# Reading a minibinder's interface with RecO

The starting design is a 64-residue minibinder that rests two helices against its target, the DNA repair protein RecO.

Target sequence: MAVRAVKTEAVVLRSIRYGEADRILHLYTPARGRVSAIAKGVRRTRSRFGGRLEPFFRLRIELHEGRGELLTVTGAQTIDAHPRLRGDAHALDAAARACDAVGRLFETSEPHPGVFNLLCRKLALLDQQVAASQHAEVDGALSARADALAFRLKLLLAAGLAPHLGACACCGEREQLAYFSGAAGGVVCGACEGEAFALDPDAHGFMAQALARPLADAPDASDRALGQVERAISETLAHHAQVRLMPAAGPARRGVSGRPAGAGARTPPAGHESPPGTPAAGIVGRRG

Starting design: SEFEIRQKRRLIRGARINIEDASEALESGNVSDEEEEDLKRDKRDFQRLVRALEEEVEELERAL

Here is the predicted structure of the unmutated complex.
């Protein structure tokens, strides 16, 4: 029986509590794709892992590999903990959704170093954006949905599923590309419309620009256009990968008040719920 | 969801293989007393993990 020590960089996609003191980690790695590992005793007060195995961390991790797909954590060193991200509920929700998308689209051990690098860059940008908003004037509304959809378009590209945007995916026509077909994998003309849905020029432009630009320079678009982009991504994934993702961004604020105990000031009227997909509370509470 | 069921089944398979490896090492007789106790504990831990994951899969399948 060959038993191997594996040393790799990884991002913690998700951490699942198991039993009294253990966690199962889902990791994304550059050379081994998605890896599952158990960290024994990580929640004990004298754990040698401490708080180093939290979701969304970038790590250098040591693993013991037997014959099976469930490895064992034997060591960890934090490369980037994204400390500002951990203090912002919206940034945490965005990180959780980004990691969930990677885990669903790239769920095997097939290596995709570009996906690992893209995810690391996304998480670093989320962390940097929290710092910028804390220390600078508001320069305008930032669209979390636009940023999330730009990231998903880059994931589609990495998966070989980038939408065809320059010509009809059915017939090659270059004019009047006013529809999108997930089944066809791109824009389609009116003659090939079939079960396609209408695609506004703003939505078409968003997708073309997002695929051409770095994540840091993602375009923006109207809510209507972003809805069409999200539908285009969702239909492409459903037809060609049999994957369904969470919504790219959490629900908009509702008008239900979220009051901290002892805040003193009333907050009428505000709807606020914990963002969906937020990892376990241990992320927020590290360093007791 | 089907994704969550698939992932849990992969974990079950991995844990079962780890149980087999521990059993083979215990049967070899070529382990110290401390190694024997560690292997027995690990085997029990993975057996509990398998049972827990199988229950979770059943619950998810009923919700489909």

The binder's first helix runs from RecO's Glu107 loop, across a patch of strands, to the loop spanning Arg67 to Leu70. Its second helix lies against RecO's Tyr18, Ile24 and Ile38 and offers acidic side chains to Lys40. Every structure and every effect on binding described here is computed, not measured.

Each candidate is made from the best design so far and compared with it, and replacements carry forward only when they improve on it.

## 1. What does p.Arg10Ile do?

Result: The candidate is predicted to bind worse. On the first helix, Arg10 forms a salt bridge with RecO's Glu107 and hydrogen-bonds to its backbone. Isoleucine can do neither and leans on the target's Glu69 instead, apparently a poor exchange.

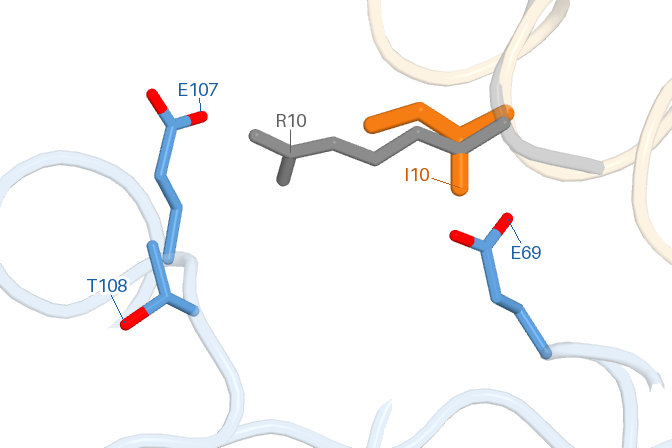
The p.Arg10Ile site, with the old side chain in gray, the new one in orange, and RecO's Glu69, Glu107 and Thr108 in blue. These views use one predicted model apiece and draw its polar contacts as dashes; the text follows the consensus of the predictions, so the two can differ.

## 2. How does p.Gln7Leu fare?

Result: It is predicted to bind better and becomes the best design so far. Gln7, on the first helix, hydrogen-bonds to RecO's Arg34 and Glu107, whereas leucine settles against His26 on a target strand. Nonpolar contact with that ring seems to outweigh the lost hydrogen bonds, even though the binder's Arg13 also gives up its salt bridge to RecO's Glu69.

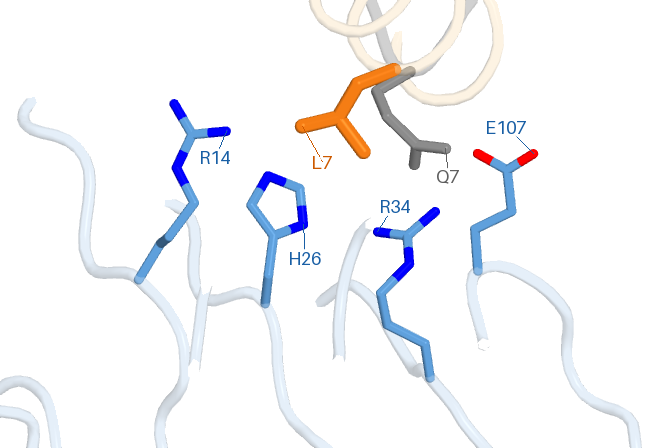
The p.Gln7Leu site beside RecO's Arg14, His26, Arg34 and Glu107.

## 3. What happens with p.Glu20Asp?

Result: Predicted binding is about the same, so Glu20 stays. This first-helix glutamate makes a salt bridge with RecO's Arg67, which the shorter aspartate hardly reaches. Either the bridge adds little, or a nearby negative charge is enough.

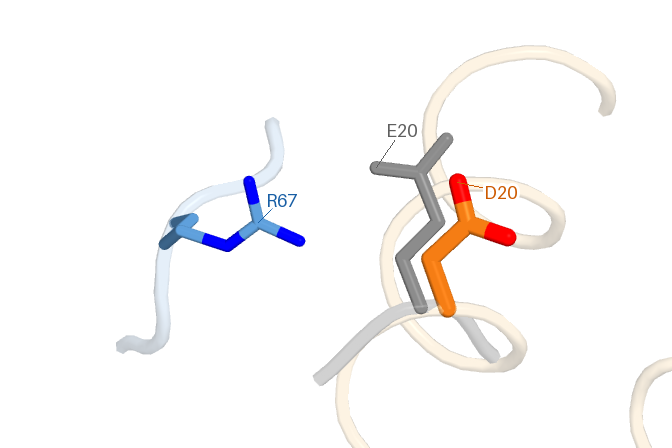
A close view of p.Glu20Asp and RecO's Arg67.

## 4. What comes of p.Ile17Val?

Result: The candidate is expected to bind about as well, and Ile17 stays. Valine is a carbon smaller but rests on the same RecO loop residues, Arg67 and Gly68. The extra carbon appears dispensable at this first-helix position.

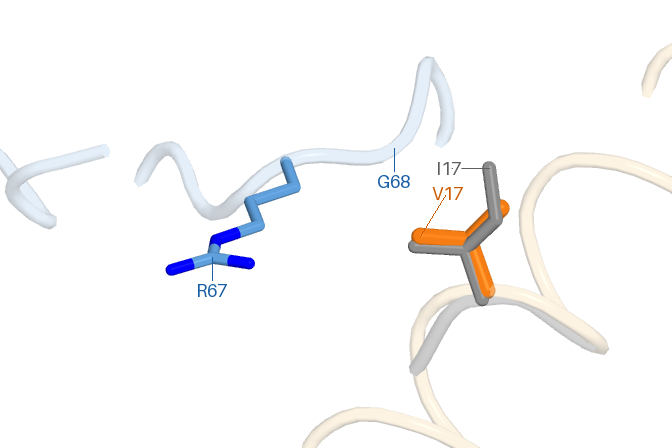
The p.Ile17Val site with RecO's Arg67 and Gly68.

## 5. How does p.Glu4Gly affect the design?

Result: It is predicted to bind far worse. Near the start of the first helix, Glu4 forms a salt bridge with RecO's Arg14. With glycine, the binder cannot be placed reliably on the target. Glycine removes the charge and tends to loosen helices, and either effect could contribute.

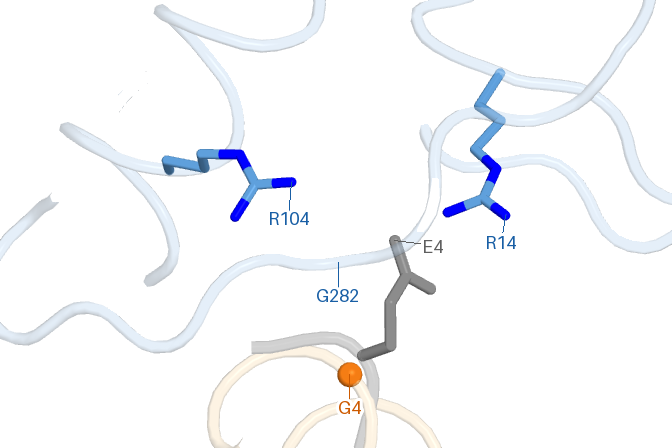
The p.Glu4Gly site near RecO's Arg14 and Arg104.

## 6. What does p.Leu11Phe + p.Asn18His do?

Result: Modelled binding is far worse. On the first helix, Leu11 nestles against RecO's Ile24 and His26, while Asn18 hydrogen-bonds to the backbone of its Leu70. The candidate has no trustworthy bound arrangement. Either larger side chain might crowd the interface, but this pair alone cannot say which.

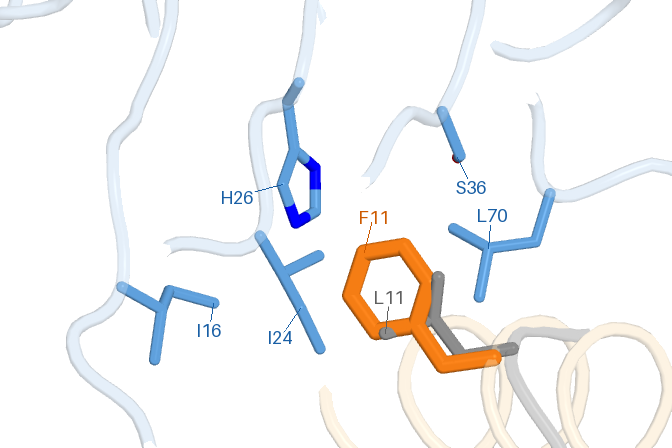
The p.Leu11Phe site among RecO's Ile16, Ile24, His26, Ser36 and Leu70.

## 7. How does p.Glu56Phe fare?

Result: The candidate is predicted to bind far worse. Glu56, on the second helix, hydrogen-bonds to RecO's Tyr18. Phenylalanine cannot keep that bond and finds no lasting contact of its own. The binder's Lys8 also ends up near the target's Arg14, where repulsion may add to the cost.

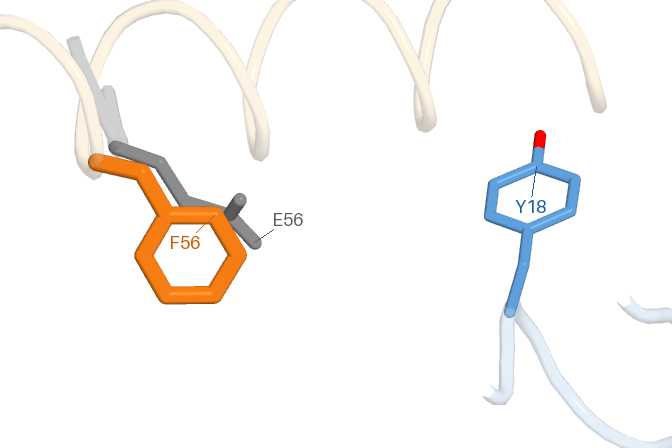
A close view of p.Glu56Phe and RecO's Tyr18.

## 8. What happens with p.Asn18Thr?

Result: Predicted binding gets worse. Asn18 reaches from the first helix to the backbone of RecO's Leu70, but threonine makes no consistent contact. It is probably too short to supply that hydrogen bond.

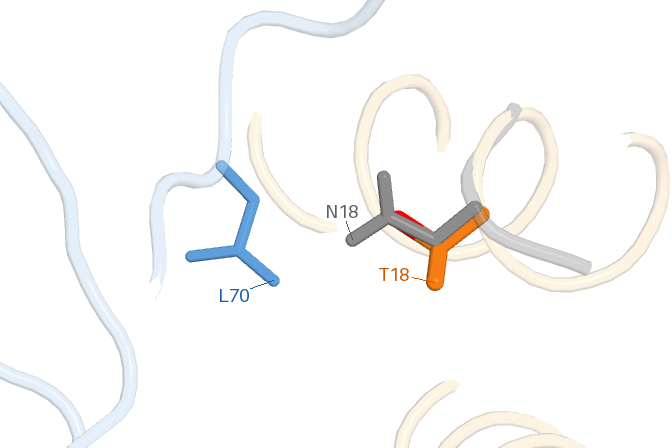
The p.Asn18Thr site beside RecO's Leu70.

## 9. What comes of p.Glu4Pro + p.Ala15Gly?

Result: This pair is expected to bind far worse. Beforehand, Glu4 pairs with RecO's Arg14 and Ala15 only grazes its Leu70; afterward, the binder's placement is uncertain. Proline removes the charge, and both proline and glycine could destabilize the first helix, so their effects cannot be separated.

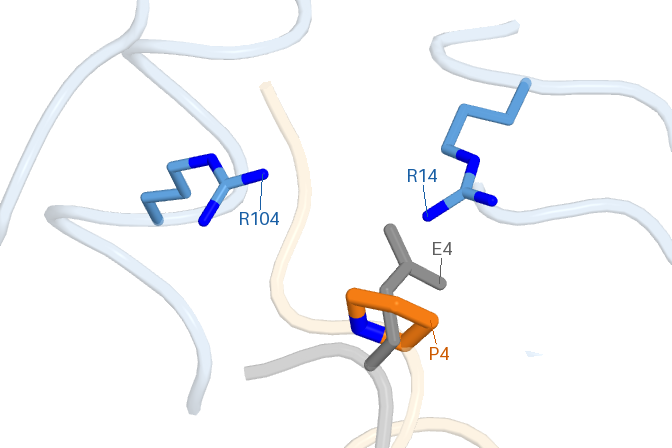
The p.Glu4Pro site, overlaid on the earlier design's pose, with RecO's Arg14 and Arg104.

## 10. How does p.Asp21Ile + p.Leu53Val affect the design?

Result: It is predicted to bind far worse. Asp21, on the first helix, makes a salt bridge with RecO's Arg67, and Leu53, on the second, lies against its Tyr18. No dependable pose emerges for the candidate. The lost charge, the shorter nonpolar side chain or both could be responsible.

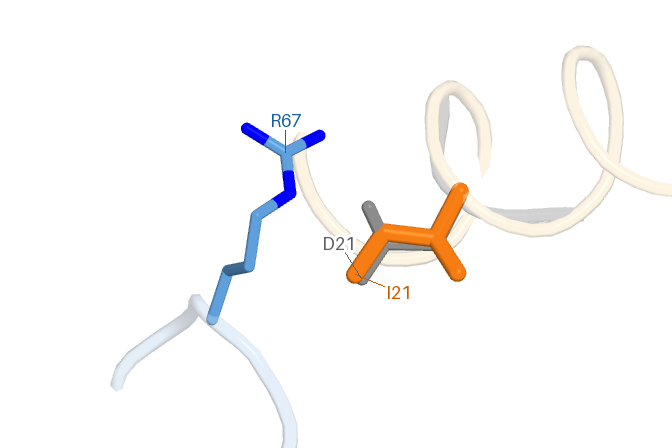
The p.Asp21Ile site, overlaid on the earlier design's pose, with RecO's Arg67.

## 11. What does p.Arg6His do?

Result: Computed binding is essentially unchanged, and Arg6 stays. Its salt bridge from the first helix to RecO's Glu107 gives way to a histidine that touches and hydrogen-bonds to the same residue, which seems a fair substitute. Elsewhere, the binder's Asp21 gains a hydrogen bond to the backbone of RecO's Arg67, and the binder's Phe3 leaves RecO's Gly103.

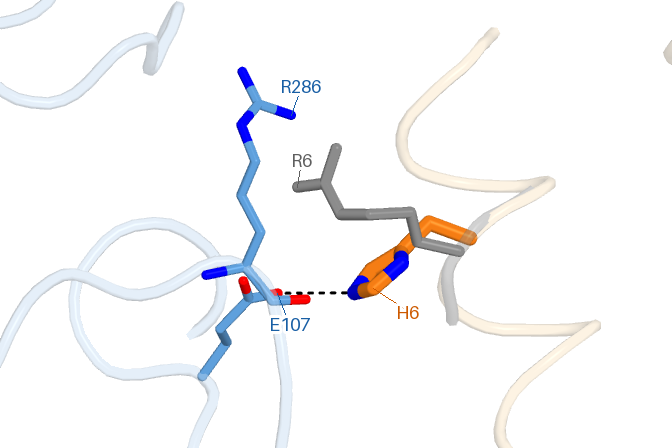
The p.Arg6His site with RecO's Glu107 and Arg286.

## 12. How does p.Arg6Thr fare?

Result: The candidate is predicted to bind worse. Unlike arginine or histidine, the short threonine keeps no hold on RecO's Glu107. The binder's Phe3 again leaves the target's Gly103, but that is tolerated with histidine, so losing Glu107 is the likelier cause.

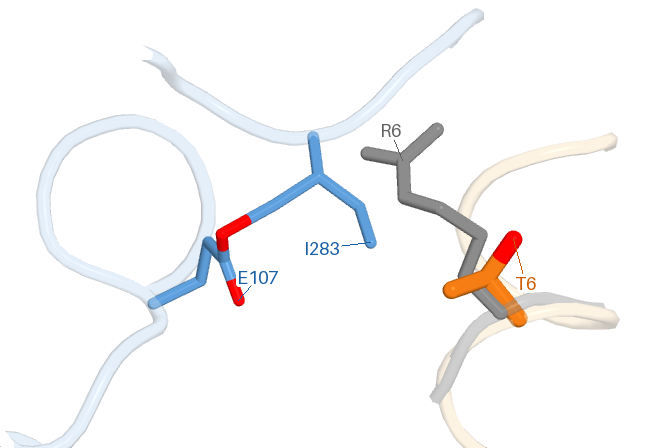
The p.Arg6Thr site with RecO's Glu107 and Ile283.

## 13. What happens with p.Glu4Gly + p.Arg41Ala?

Result: Binding is predicted to be far worse. Glu4 loses its salt bridge to RecO's Arg14, while the second helix sheds Arg41, a positive charge close to the target's Arg44. Neither new residue stays in contact with RecO. Since p.Glu4Gly is very costly alone, it probably explains the drop, and any relief of repulsion fails to compensate.

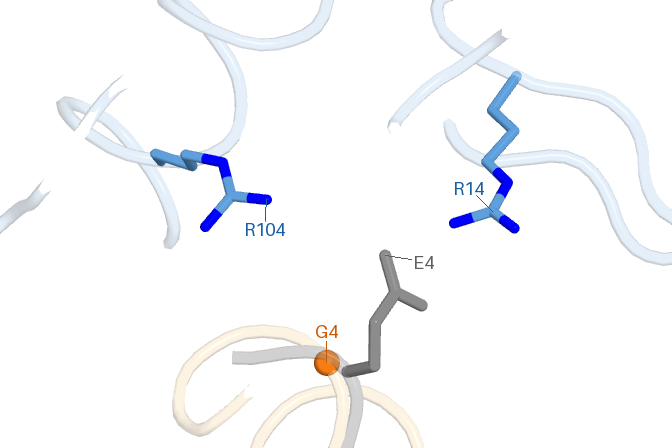
A close view of p.Glu4Gly with RecO's Arg14 and Arg104.

## 14. What comes of p.Phe3Trp?

Result: It is expected to bind worse. At the tip of the first helix, Phe3 lies on RecO's helical Gly103 and Arg104. Tryptophan keeps those contacts and adds a hydrogen bond to the target's Glu107, so the contacts do not explain the decline.

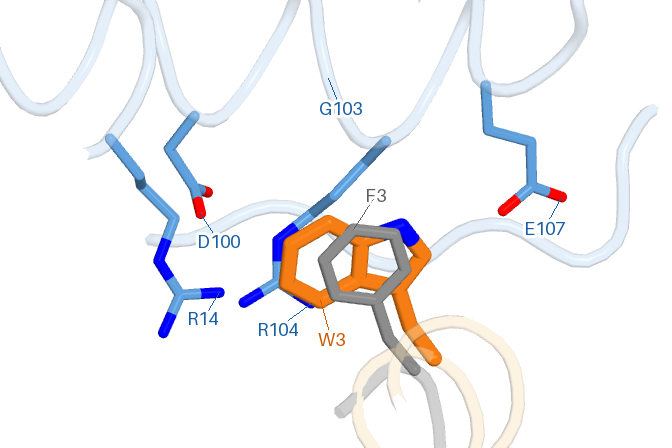
The p.Phe3Trp site among RecO's Arg14, Asp100, Gly103, Arg104 and Glu107.

## 15. What does p.Ile17Val + p.Phe46Tyr do?

Result: The candidate is predicted to bind better, and both replacements carry forward. Val17 still rests on RecO's Arg67 and Gly68. On the second helix, Phe46 touches the target's Ile38, while tyrosine touches Leu70 as well. Because p.Ile17Val alone changes little, tyrosine probably supplies the gain, perhaps through a closer fit on this nonpolar patch.

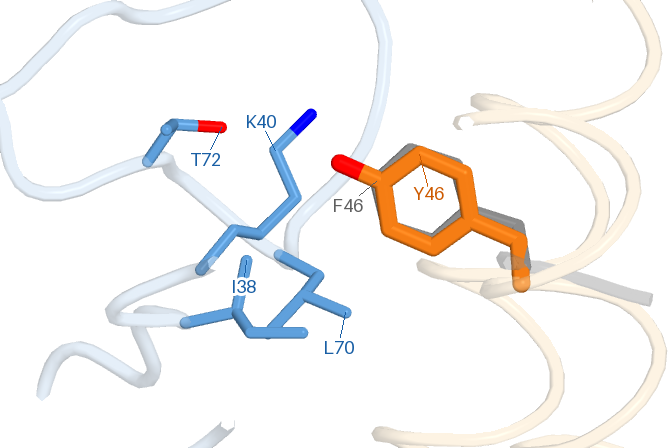
The p.Phe46Tyr site with RecO's Ile38, Lys40, Leu70 and Thr72.

## 16. How does p.Asn18His fare?

Result: Predicted binding is better, making this the best design so far. Histidine keeps asparagine's hydrogen bond to the backbone of RecO's Leu70 and also presses against that residue, plausibly offering the reach that threonine lacks. Elsewhere, the binder's Asp45 gains a salt bridge to RecO's Lys40, and the binder's Glu24 loses one to RecO's Arg67. The outcome points to p.Leu11Phe as the trouble in candidate 6, although the surrounding sequence now differs.

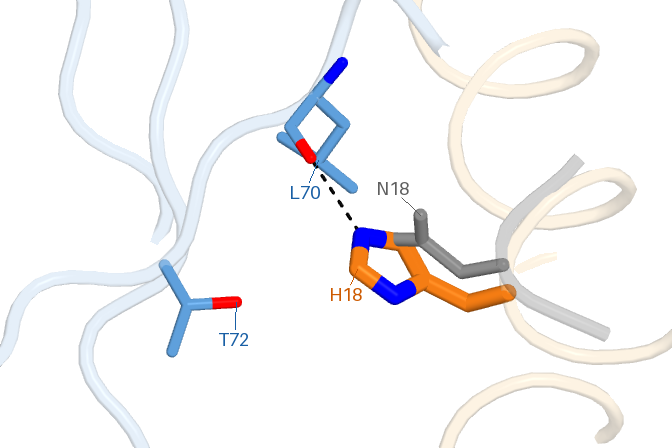
The p.Asn18His site beside RecO's Leu70 and Thr72.

## 17. What happens with p.Leu49Asp?

Result: The candidate is predicted to bind far worse. Leu49, on the second helix, sits against RecO's Tyr18 and Ile24; with aspartate, no reliable complex emerges. Putting a charge on this nonpolar surface, near the target's acidic Asp22, is likely unfavorable.

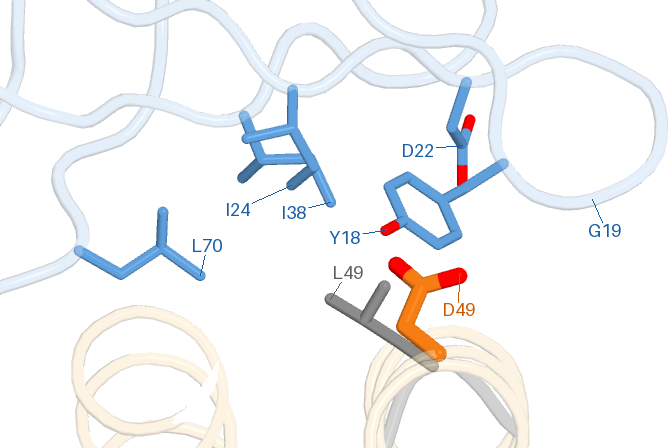
The p.Leu49Asp site, overlaid on the earlier design's pose, with RecO's Tyr18, Asp22, Ile24 and Ile38.

## The final design

The overall best carries p.Gln7Leu + p.Ile17Val + p.Asn18His + p.Phe46Tyr. It is predicted to bind far better than the starting design, with a confidently modelled interface.

Final sequence: SEFEIRLKRRLIRGARVHIEDASEALESGNVSDEEEEDLKRDKRDYQRLVRALEEEVEELERAL

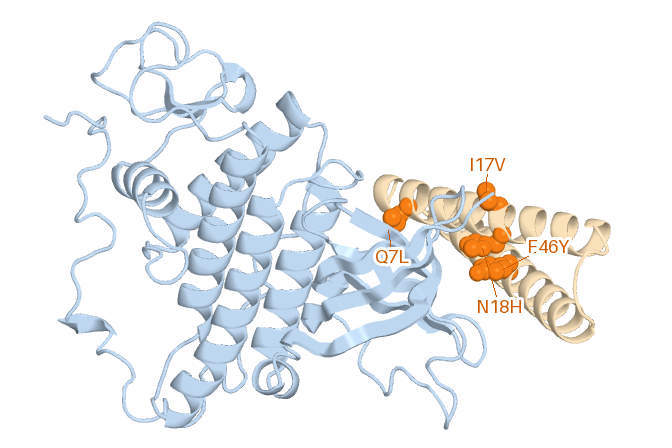
The whole final complex, with RecO in pale blue, the binder in pale orange, and side chains that differ from the start as orange spheres.

## What RecO wants from a binder

The predictions favor a largely nonpolar center over RecO's strands: binder Leu7 on His26, Leu11 on Ile24 and His26, Leu49 on Tyr18 and Ile24, and Tyr46 on Ile38. At binder position 18, they favor histidine, which both touches the target's Leu70 and hydrogen-bonds to its backbone.

Around that center, they favor polar side chains long enough to reach their partners: binder Glu4 for RecO's Arg14, Arg10 and either Arg6 or His6 for its Glu107, and Glu56 for its Tyr18. Acidic binder residues also face the target's Arg67 and Lys40, though their individual importance is less clear. Binder position 17 accepts isoleucine or valine, and position 20 either acid.

The predictions argue against aspartate at binder position 49, glycine at 4, threonine at 6 or 18, isoleucine at 10 and phenylalanine at 56. Extra bulk also calls for care: tryptophan is disfavored at position 3, and phenylalanine probably is at 11.